Mutations in a minibinder against a fungal ferroxidase

The target is a ferroxidase from Agaricomycetes, possibly a single domain of it.

Target sequence: MMATPPSMVKESDISMERYHQLSDATMDTLLESLENLIDSLGNSDYEVEYSSGVLTLSLGGKGTYVVNKQPPNKQIWLSSPFSPISGPKRYDYVEKQDGWYYARDGRSIENLLDEELSSVLQQEVKLGTEAISSKVA

Starting minibinder sequence: QDILEEIVEAIKKAMEKAKNPEELEDILIKYQHLIIILAIESGAKEVREEFIQELIKEYERILNR

Structure prediction before any mutation:
């Protein structure tokens, strides 16, 4: 369905330079947080990798997340192994909320990831990508 | 024969037939992520970047045709 009118989510008209600053800050924060999380869990089947704008989080037999920068669209894209029916999600930066939001459900990428990983790993997970503009150096 | 190469070519054919930019994006994200997942699950430590860049290049070509 193409109509997506949630009042809190709107497409950002940011420059490509600002897009890269925000998306790079987001991806770097995700990588650092996920590395710390994986190290604390001690499961040798779990692995996070970030290269060329593509982050993968492998949870062994539970599946693999893919998160990537999509500069042509000024978006961040996500595939979750725990939300296969909805398919991949395309996140836009929303200045007012200072975060990456999926227009179709009005949820932020950090809200989705924190919730799913907390449920799957049965512990509180906070990846720390909220208010991402404060992390742009 | 490299099955990933056959998959990439089939994806490019599907993108060529996309009716609008939204459908083109849906095809790209779905299969780009599938290629990445296939690479990881087949034991590769990293994605074969040349295939990803080939799909992005084709996406941009079709978007601008």
């Amino acid at each position: 369905m193409m109509a997506t009118p949630p009042s809190m989510v709107k497409e950002s008209d940011i420059s490509m330079e600002r897009y890269h600053q925000l998306s790079d800050a987001t991806m770097d924060t995700l990588l650092e947080s996920l590395e710390n999380l994986i190290d604390s869990l001690g499961n040798s089947d779990y692995e996070v990798e970030y290269s060329s704008g593509v982050l993968t989080l492998s949870l062994g037999g539970k599946g693999t997340y893919v998160v990537n920068k999509q500069p042509p669209n000024k978006q961040i894209w996500l595939s979750s192994p725990f939300s296969p029916i909805s398919g991949p999600k395309r996140y836009d930066y929303v200045e007012k909320q200072d975060g990456w939001y999926y227009a179709r459900d009005g949820r932020s990428i950090e809200n989705l990831l924190d919730e799913e990983l907390s449920s799957v790993l049965q512990q509180e997970v906070k990846l720390g990508t909220e208010a991402i503009s404060s992390k742009v150096a | 024969q490299d099955i990933l190469e056959e998959i990439v070519e089939a994806i490019k054919k599907a993108m060529e037939k996309a009716k609008n930019p939204e459908e083109l994006e849906d095809i790209l994200i779905k299969y780009q992520h599938l290629i990445i997942i296939l690479a990881i699950e087949s034991g590769a430590k990293e994605v074969r970047e040349e295939f990803i860049q080939e799909l992005i290049k084709e996406y941009e070509r079709i978007l601008n045709r």

All structures and binding outcomes described here come from computation, and none has been measured.

The first step applies D2T+I29M+H33F+I56Y to the starting design, the initial reference. On binder helix 2, I29 packs against target W77 and P88, while H33 lies on V66, W77, L78 and S79 and hydrogen-bonds to N68 and S79. D2 and I56 have no steady target contact. The variant is predicted to bind more strongly and becomes the reference. F33 trades the histidine's hydrogen bonds for added packing on target P88, and M29 extends to R90. Y56, on helix 3, packs against target Q70, P71 and P72 and hydrogen-bonds to Q70 and the K69 backbone, while T2 stays clear. Broader packing probably helps, although no single mutation can be credited.

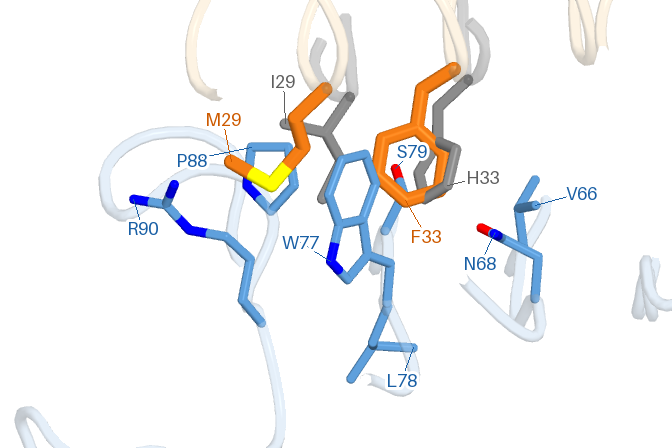
H33F and I29M near target V66, W77, P88 and R90, with old side chains in gray, new ones in orange and target residues in blue. Here and below, any dashes link polar atoms that lie close in one sampled model; the discussion ignores those that don't recur across predictions.

The next step, F33V, replaces the binder ring that covers target V66, W77, L78, S79 and P88. With valine in the sequence, predicted affinity is far lower, and the mutation is discarded. The model finds no reliable bound arrangement. Valine is hydrophobic but short and branched, so it probably cannot cover a surface that both histidine and phenylalanine span.

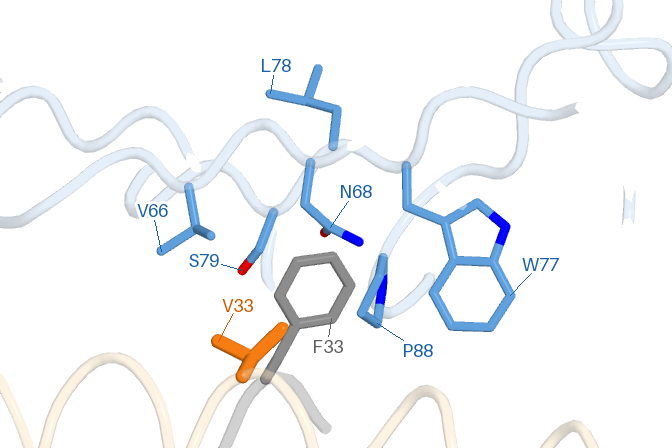
F33V beside target V66, W77, L78, S79 and P88.

L28Y+M29I+Y56K+E60L alters two parts of the binder. L28 and M29 both touch target W77, Y56 lies along Q70 to P72, and E60 grazes P72. The prediction is that this set greatly weakens binding, so the reference stands. The complex is too uncertain for contacts to be assigned. Losing the tyrosine's packing or crowding W77 could each contribute, but the effects cannot be separated.

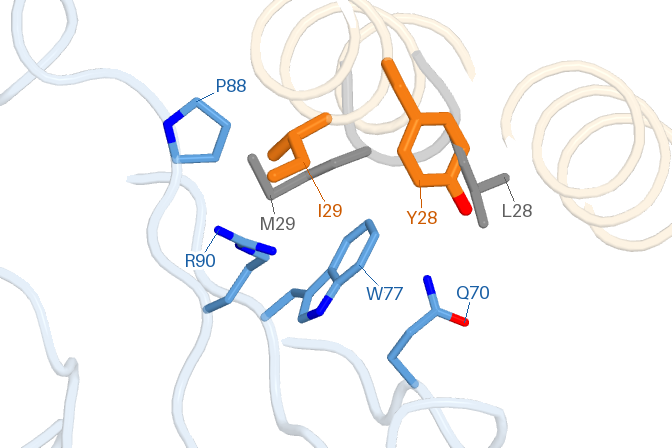
M29I and L28Y near target Q70, W77, P88 and R90.

Q32G removes a helix 2 side chain that hydrogen-bonds to target Q70. It weakens the modelled interaction and is not kept. G32 makes no steady contact, and binder Y56 also loses its hydrogen bond to Q70, while helix 3 gains salt bridges to target E47 and E49. The glutamine may help hold Q70 in place, and glycine is also likely to destabilize the helix.

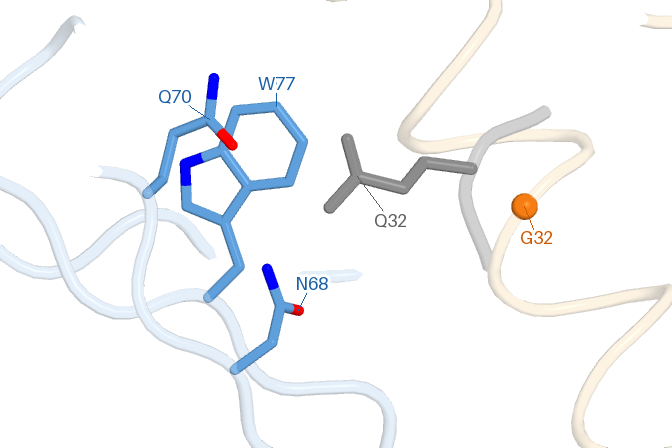
Q32G with target N68, Q70 and W77.

I40R changes a helix 2 residue that packs on target T56, in a strand. The expected effect is stronger binding, and the variant becomes the reference. R40 still packs on T56, and binder R48 gains a hydrogen bond to the target S51 backbone. Arginine can preserve packing through its aliphatic stem while bringing positive charge near target E47 and E49. This may explain the gain, although R40 shows no salt bridge at this step.

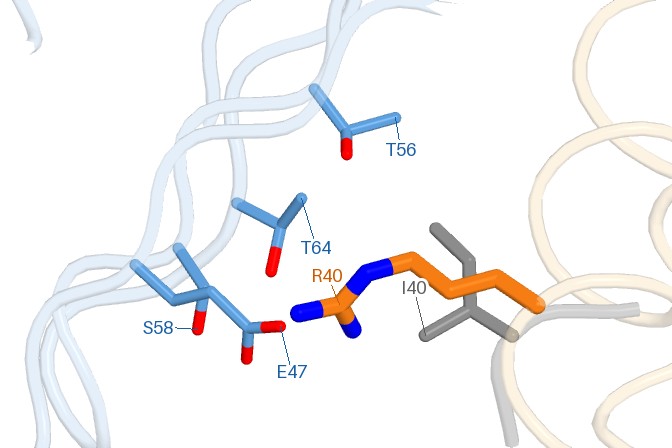
I40R among target E47, T56, S58 and T64.

N20T+K45N pairs a change in a binder loop, away from the target, with one on helix 3, where K45 packs on target E49 and forms a salt bridge to it. In the modelled complex this variant binds more favorably, and both mutations are carried forward. T20 makes no steady contact, and N45 hydrogen-bonds to target E49. Exchanging a salt bridge for a hydrogen bond does not readily explain the gain, which could come from either mutation.

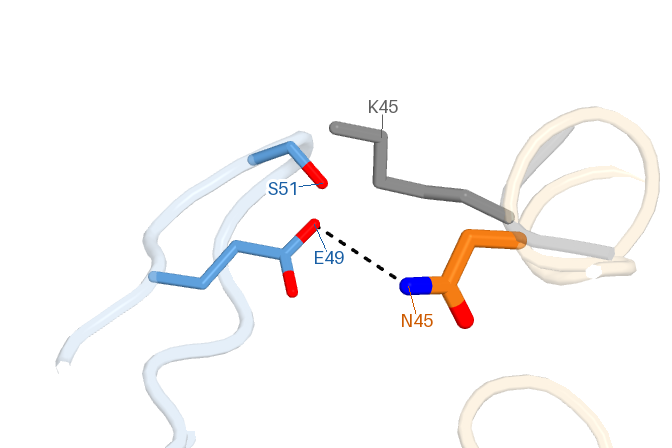
K45N beside target E49 and S51.

R48K modifies a helix 3 arginine that hydrogen-bonds to the side chain and backbone of target S51 and packs on V54. The variant is predicted to bind far less strongly than the reference and is set aside. K48 only brushes those two residues, and binder R40 loses its packing on target T56. Since the charge is conserved, the site probably depends on arginine's reach and its flat guanidinium group, which can donate several hydrogen bonds.

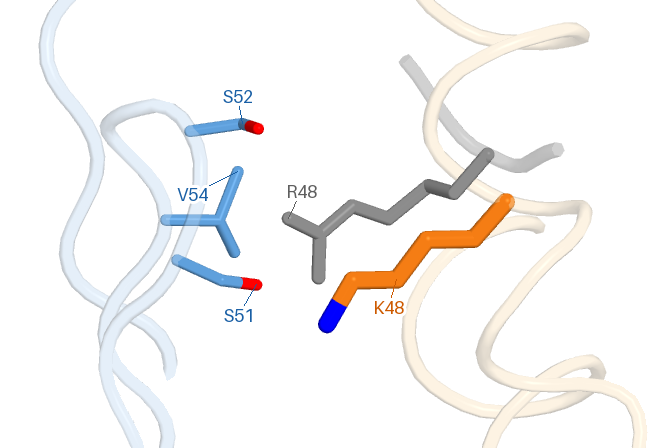
R48K with target S51, S52 and V54.

L28Q places a polar side chain where the binder's leucine packs on target W77. Computed affinity is lower, so leucine stays. Q28 still touches W77, but binder Y56 loses its hydrogen bond to target Q70, and a new salt bridge from binder E22 to target R104 does not compensate. An amide is probably a poorer partner than leucine for the tryptophan ring.

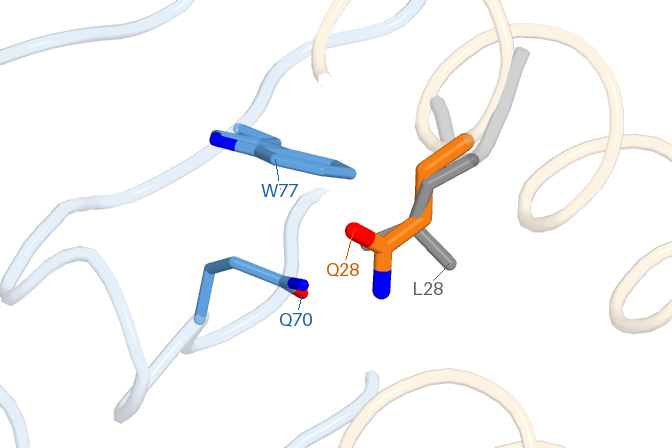
L28Q near target Q70 and W77.

L63R changes a residue near the end of helix 3 that has no steady target contact. The prediction is that binding stays about the same, and the reference is retained. R63 hydrogen-bonds to the backbone of target P72, while binder N45 loses its bond to target E49. A hydrogen bond at the rim may be worth little because water competes for both partners.

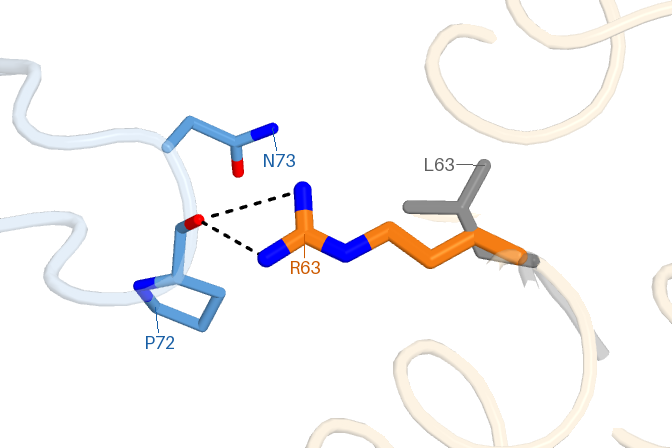
L63R beside target P72 and N73.

L28A shortens the binder side chain that rests on target W77. It greatly weakens the predicted interaction and is rejected. A28 scarcely reaches the ring, and binder Y56 again loses its hydrogen bond to target Q70, though it gains one to the K69 backbone. Leucine, glutamine and alanine thus fall in an order suggesting that both bulk and hydrophobicity matter here.

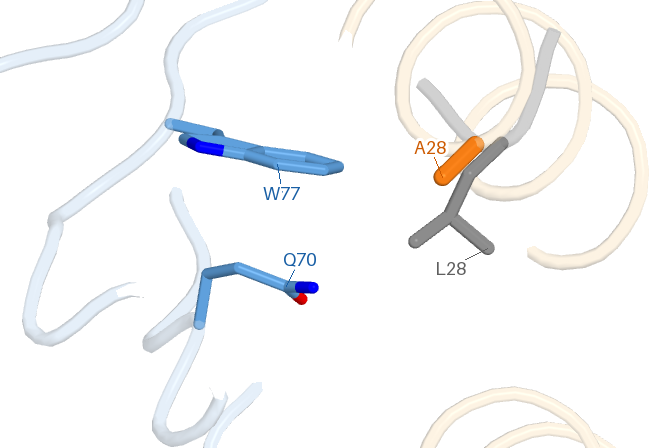
L28A near target Q70 and W77.

L28Q+E60D combines the glutamine substitution at the contact with target W77 and a shortening of binder E60, which lightly touches target P72. The likely effect, by computation, is weaker binding, and neither mutation is kept. Q28 packs on W77, D60 has no steady contact, and the bond from binder Y56 to target Q70 is lost. The result resembles that of L28Q alone, so the aspartate has no evident effect of its own.

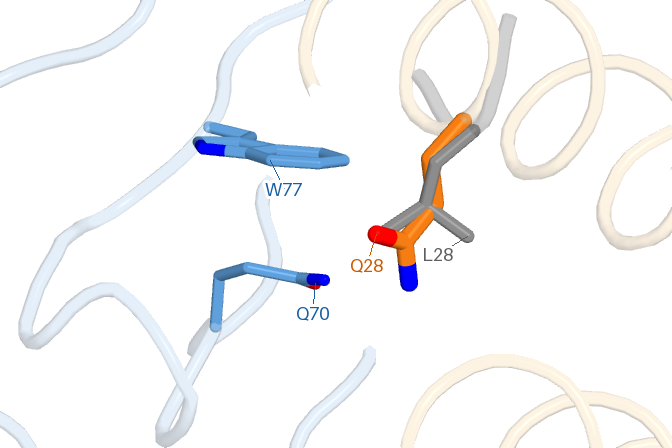
L28Q, from the paired variant, with target Q70 and W77.

E25T replaces a helix 2 glutamate that hydrogen-bonds to target N73 and meets R90 through both packing and a salt bridge. In the model, the variant binds more favorably and becomes the reference. T25 gives up those polar bonds but packs on both W77 and R90. Its methyl group may extend the nonpolar cover of the tryptophan, while binder E22 and D26 remain available to balance the charge of R90.

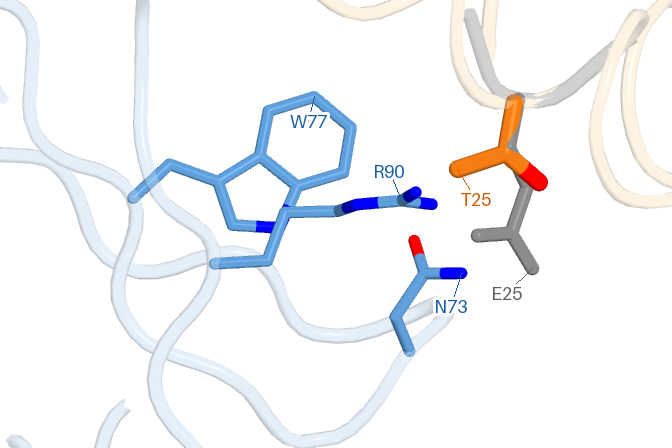
E25T among target N73, W77 and R90.

L63R is next applied to this reference, in which binder L63 still lacks a steady target contact. The variant is predicted to bind about as strongly and is not adopted. R63 now forms a salt bridge to target E11 as well as the hydrogen bond to the P72 backbone. Even together, these peripheral bonds seem to add little.

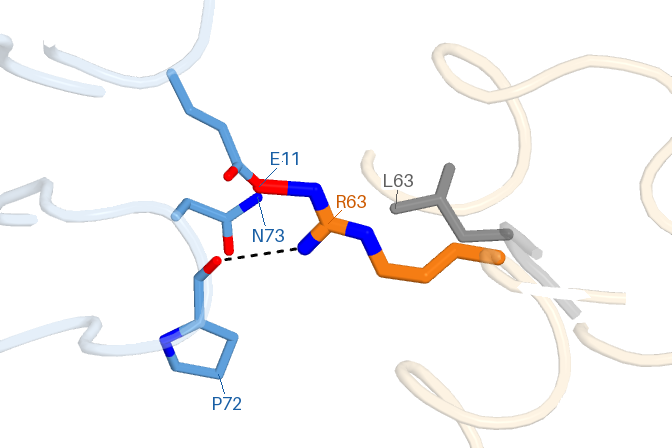
L63R with target E11, P72 and N73.

P21T+L34K alters two helix 2 residues, neither in steady contact with the target. With both in the sequence, expected affinity is essentially unchanged, and the reference stays. T21 and K34 also remain clear of the target, which probably explains why such different chemistry is tolerated.

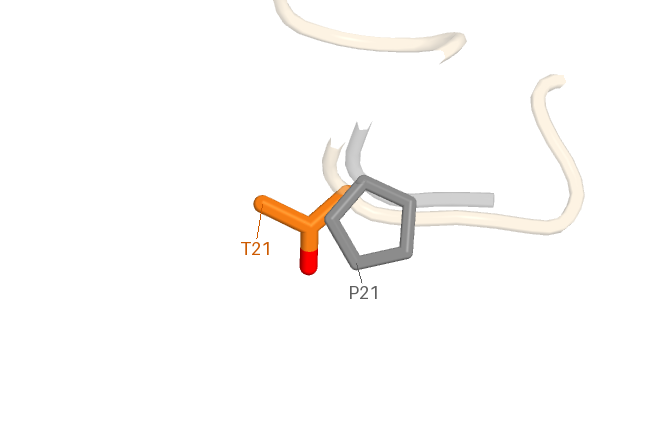
P21T, with no target residue close enough to be drawn.

E22D+L28M+R40Y+E49R spans the interface. Binder E22 forms a salt bridge to target R90, L28 packs on W77, and the binder's own E49 packs on S52. In the current reference, R40 packs on target T56 and forms salt bridges to target E47 and E49. The prediction is much weaker binding, and the set is dropped. D22 and M28 keep their partners, and R49 hydrogen-bonds to S52. Y40 packs on T56 and S58 and hydrogen-bonds to E47, but cannot form salt bridges. That loss is a plausible cause, though it is not isolated.

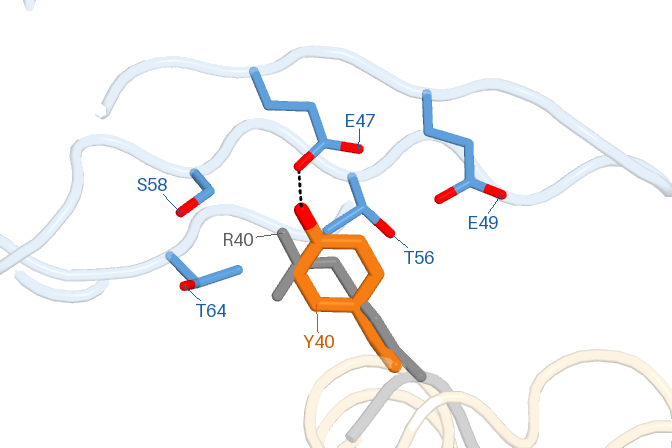
R40Y among target E47, E49, T56, S58 and T64.

E60Q neutralizes the helix 3 glutamate that makes only marginal contact with target P72. It greatly weakens the computed interaction and is discarded. No dependable pose emerges, and so slight a contact does not explain the result. The negative charge may matter, since aspartate had no evident cost alongside L28Q, but this remains tentative.

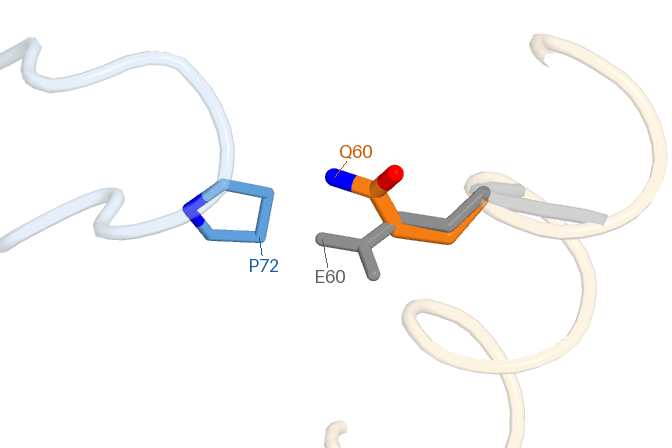
E60Q near target P72, with the variant laid onto the earlier design's pose.

E22Q+M29F+F33N+R48Y replaces the binder's E22 salt bridge partner for target R90, the M29 and F33 side chains packed around target W77 and P88, and the arginine bonded to target S51. The expected effect is far weaker binding, leaving the reference in place. The model cannot place this binder with confidence. Positions 33 and 48 are each sensitive to single mutations, which makes them likely contributors.

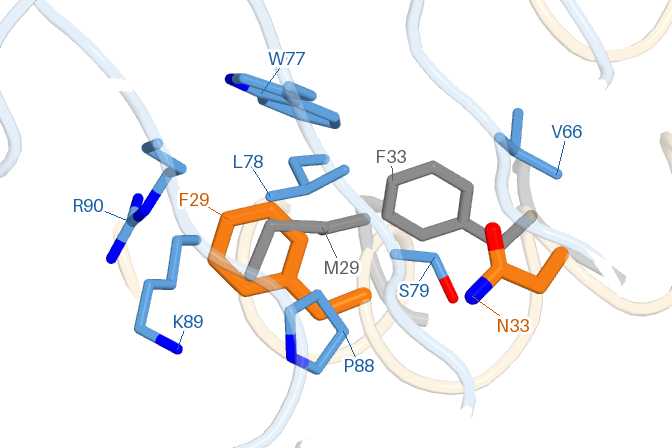
F33N and M29F near target V66, W77, P88 and R90, with the variant laid onto the earlier design's pose.

K19E+E22D+S42A+R48I changes binder K19 and S42, which have no steady target contact, together with E22, paired with target R90, and R48, which engages target S51 and V54. In the modelled complex the variant binds far less favorably and is not kept. E19 and A42 stay clear, while D22 only grazes R90 and I48 only grazes V54. Binder R40 picks up hydrogen bonds to target S51 and the V54 backbone without rescuing the variant. The outcome fits the sensitivity seen with R48K, although the other mutations may contribute.

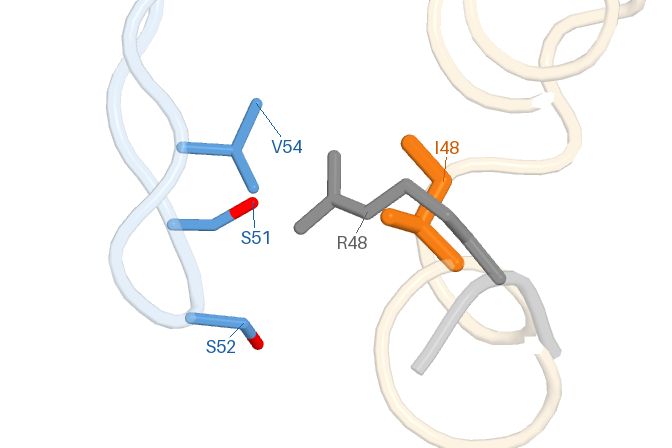
R48I with target S51, S52 and V54.

The best design is therefore the reference established by E25T, carrying D2T+N20T+E25T+I29M+H33F+I40R+K45N+I56Y. It is predicted to bind far better than the starting design, with a confidently modelled interface.

Final minibinder sequence: QTILEEIVEAIKKAMEKAKTPEELTDILMKYQFLIIILARESGANEVREEFIQELYKEYERILNR

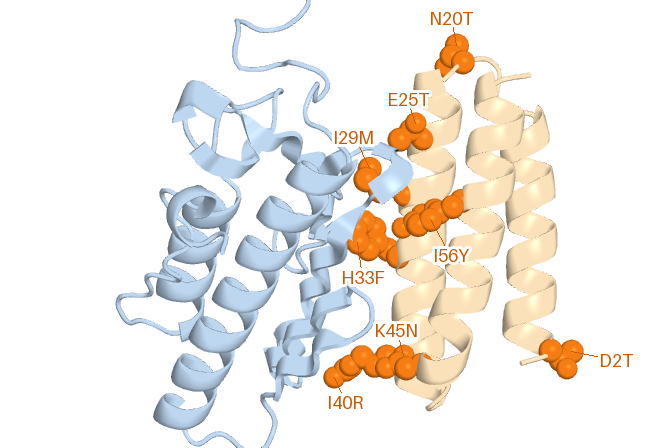
The whole final complex, with the target in pale blue, the binder in pale orange and the side chains that differ from the start as orange spheres.

The predictions favor a binder that covers target W77 and its neighbors with well-fitted, largely nonpolar side chains. This means a ring at binder position 33, leucine at 28 and threonine at 25, supported by M29 and by I36 and I37 against target V66. On one flank, they favor arginine at 48 for target S51 and V54, and arginine at 40 for T56 and the acidic pair E47 and E49. On the other, binder Q32 bonds to target Q70, Y56 and Y59 lie along the stretch from Q70 to N73, and E22 and D26 pair with R90. The case for M29 and Y56 rests on combined mutations only.

The predictions argue against shrinking binder positions 28, 32 or 33, making 28 polar, or replacing R48, even with lysine. They also favor keeping the acid at 60, for reasons the contacts leave unclear. Extra polar bonds at the rim, such as those from position 63, bring no predicted benefit.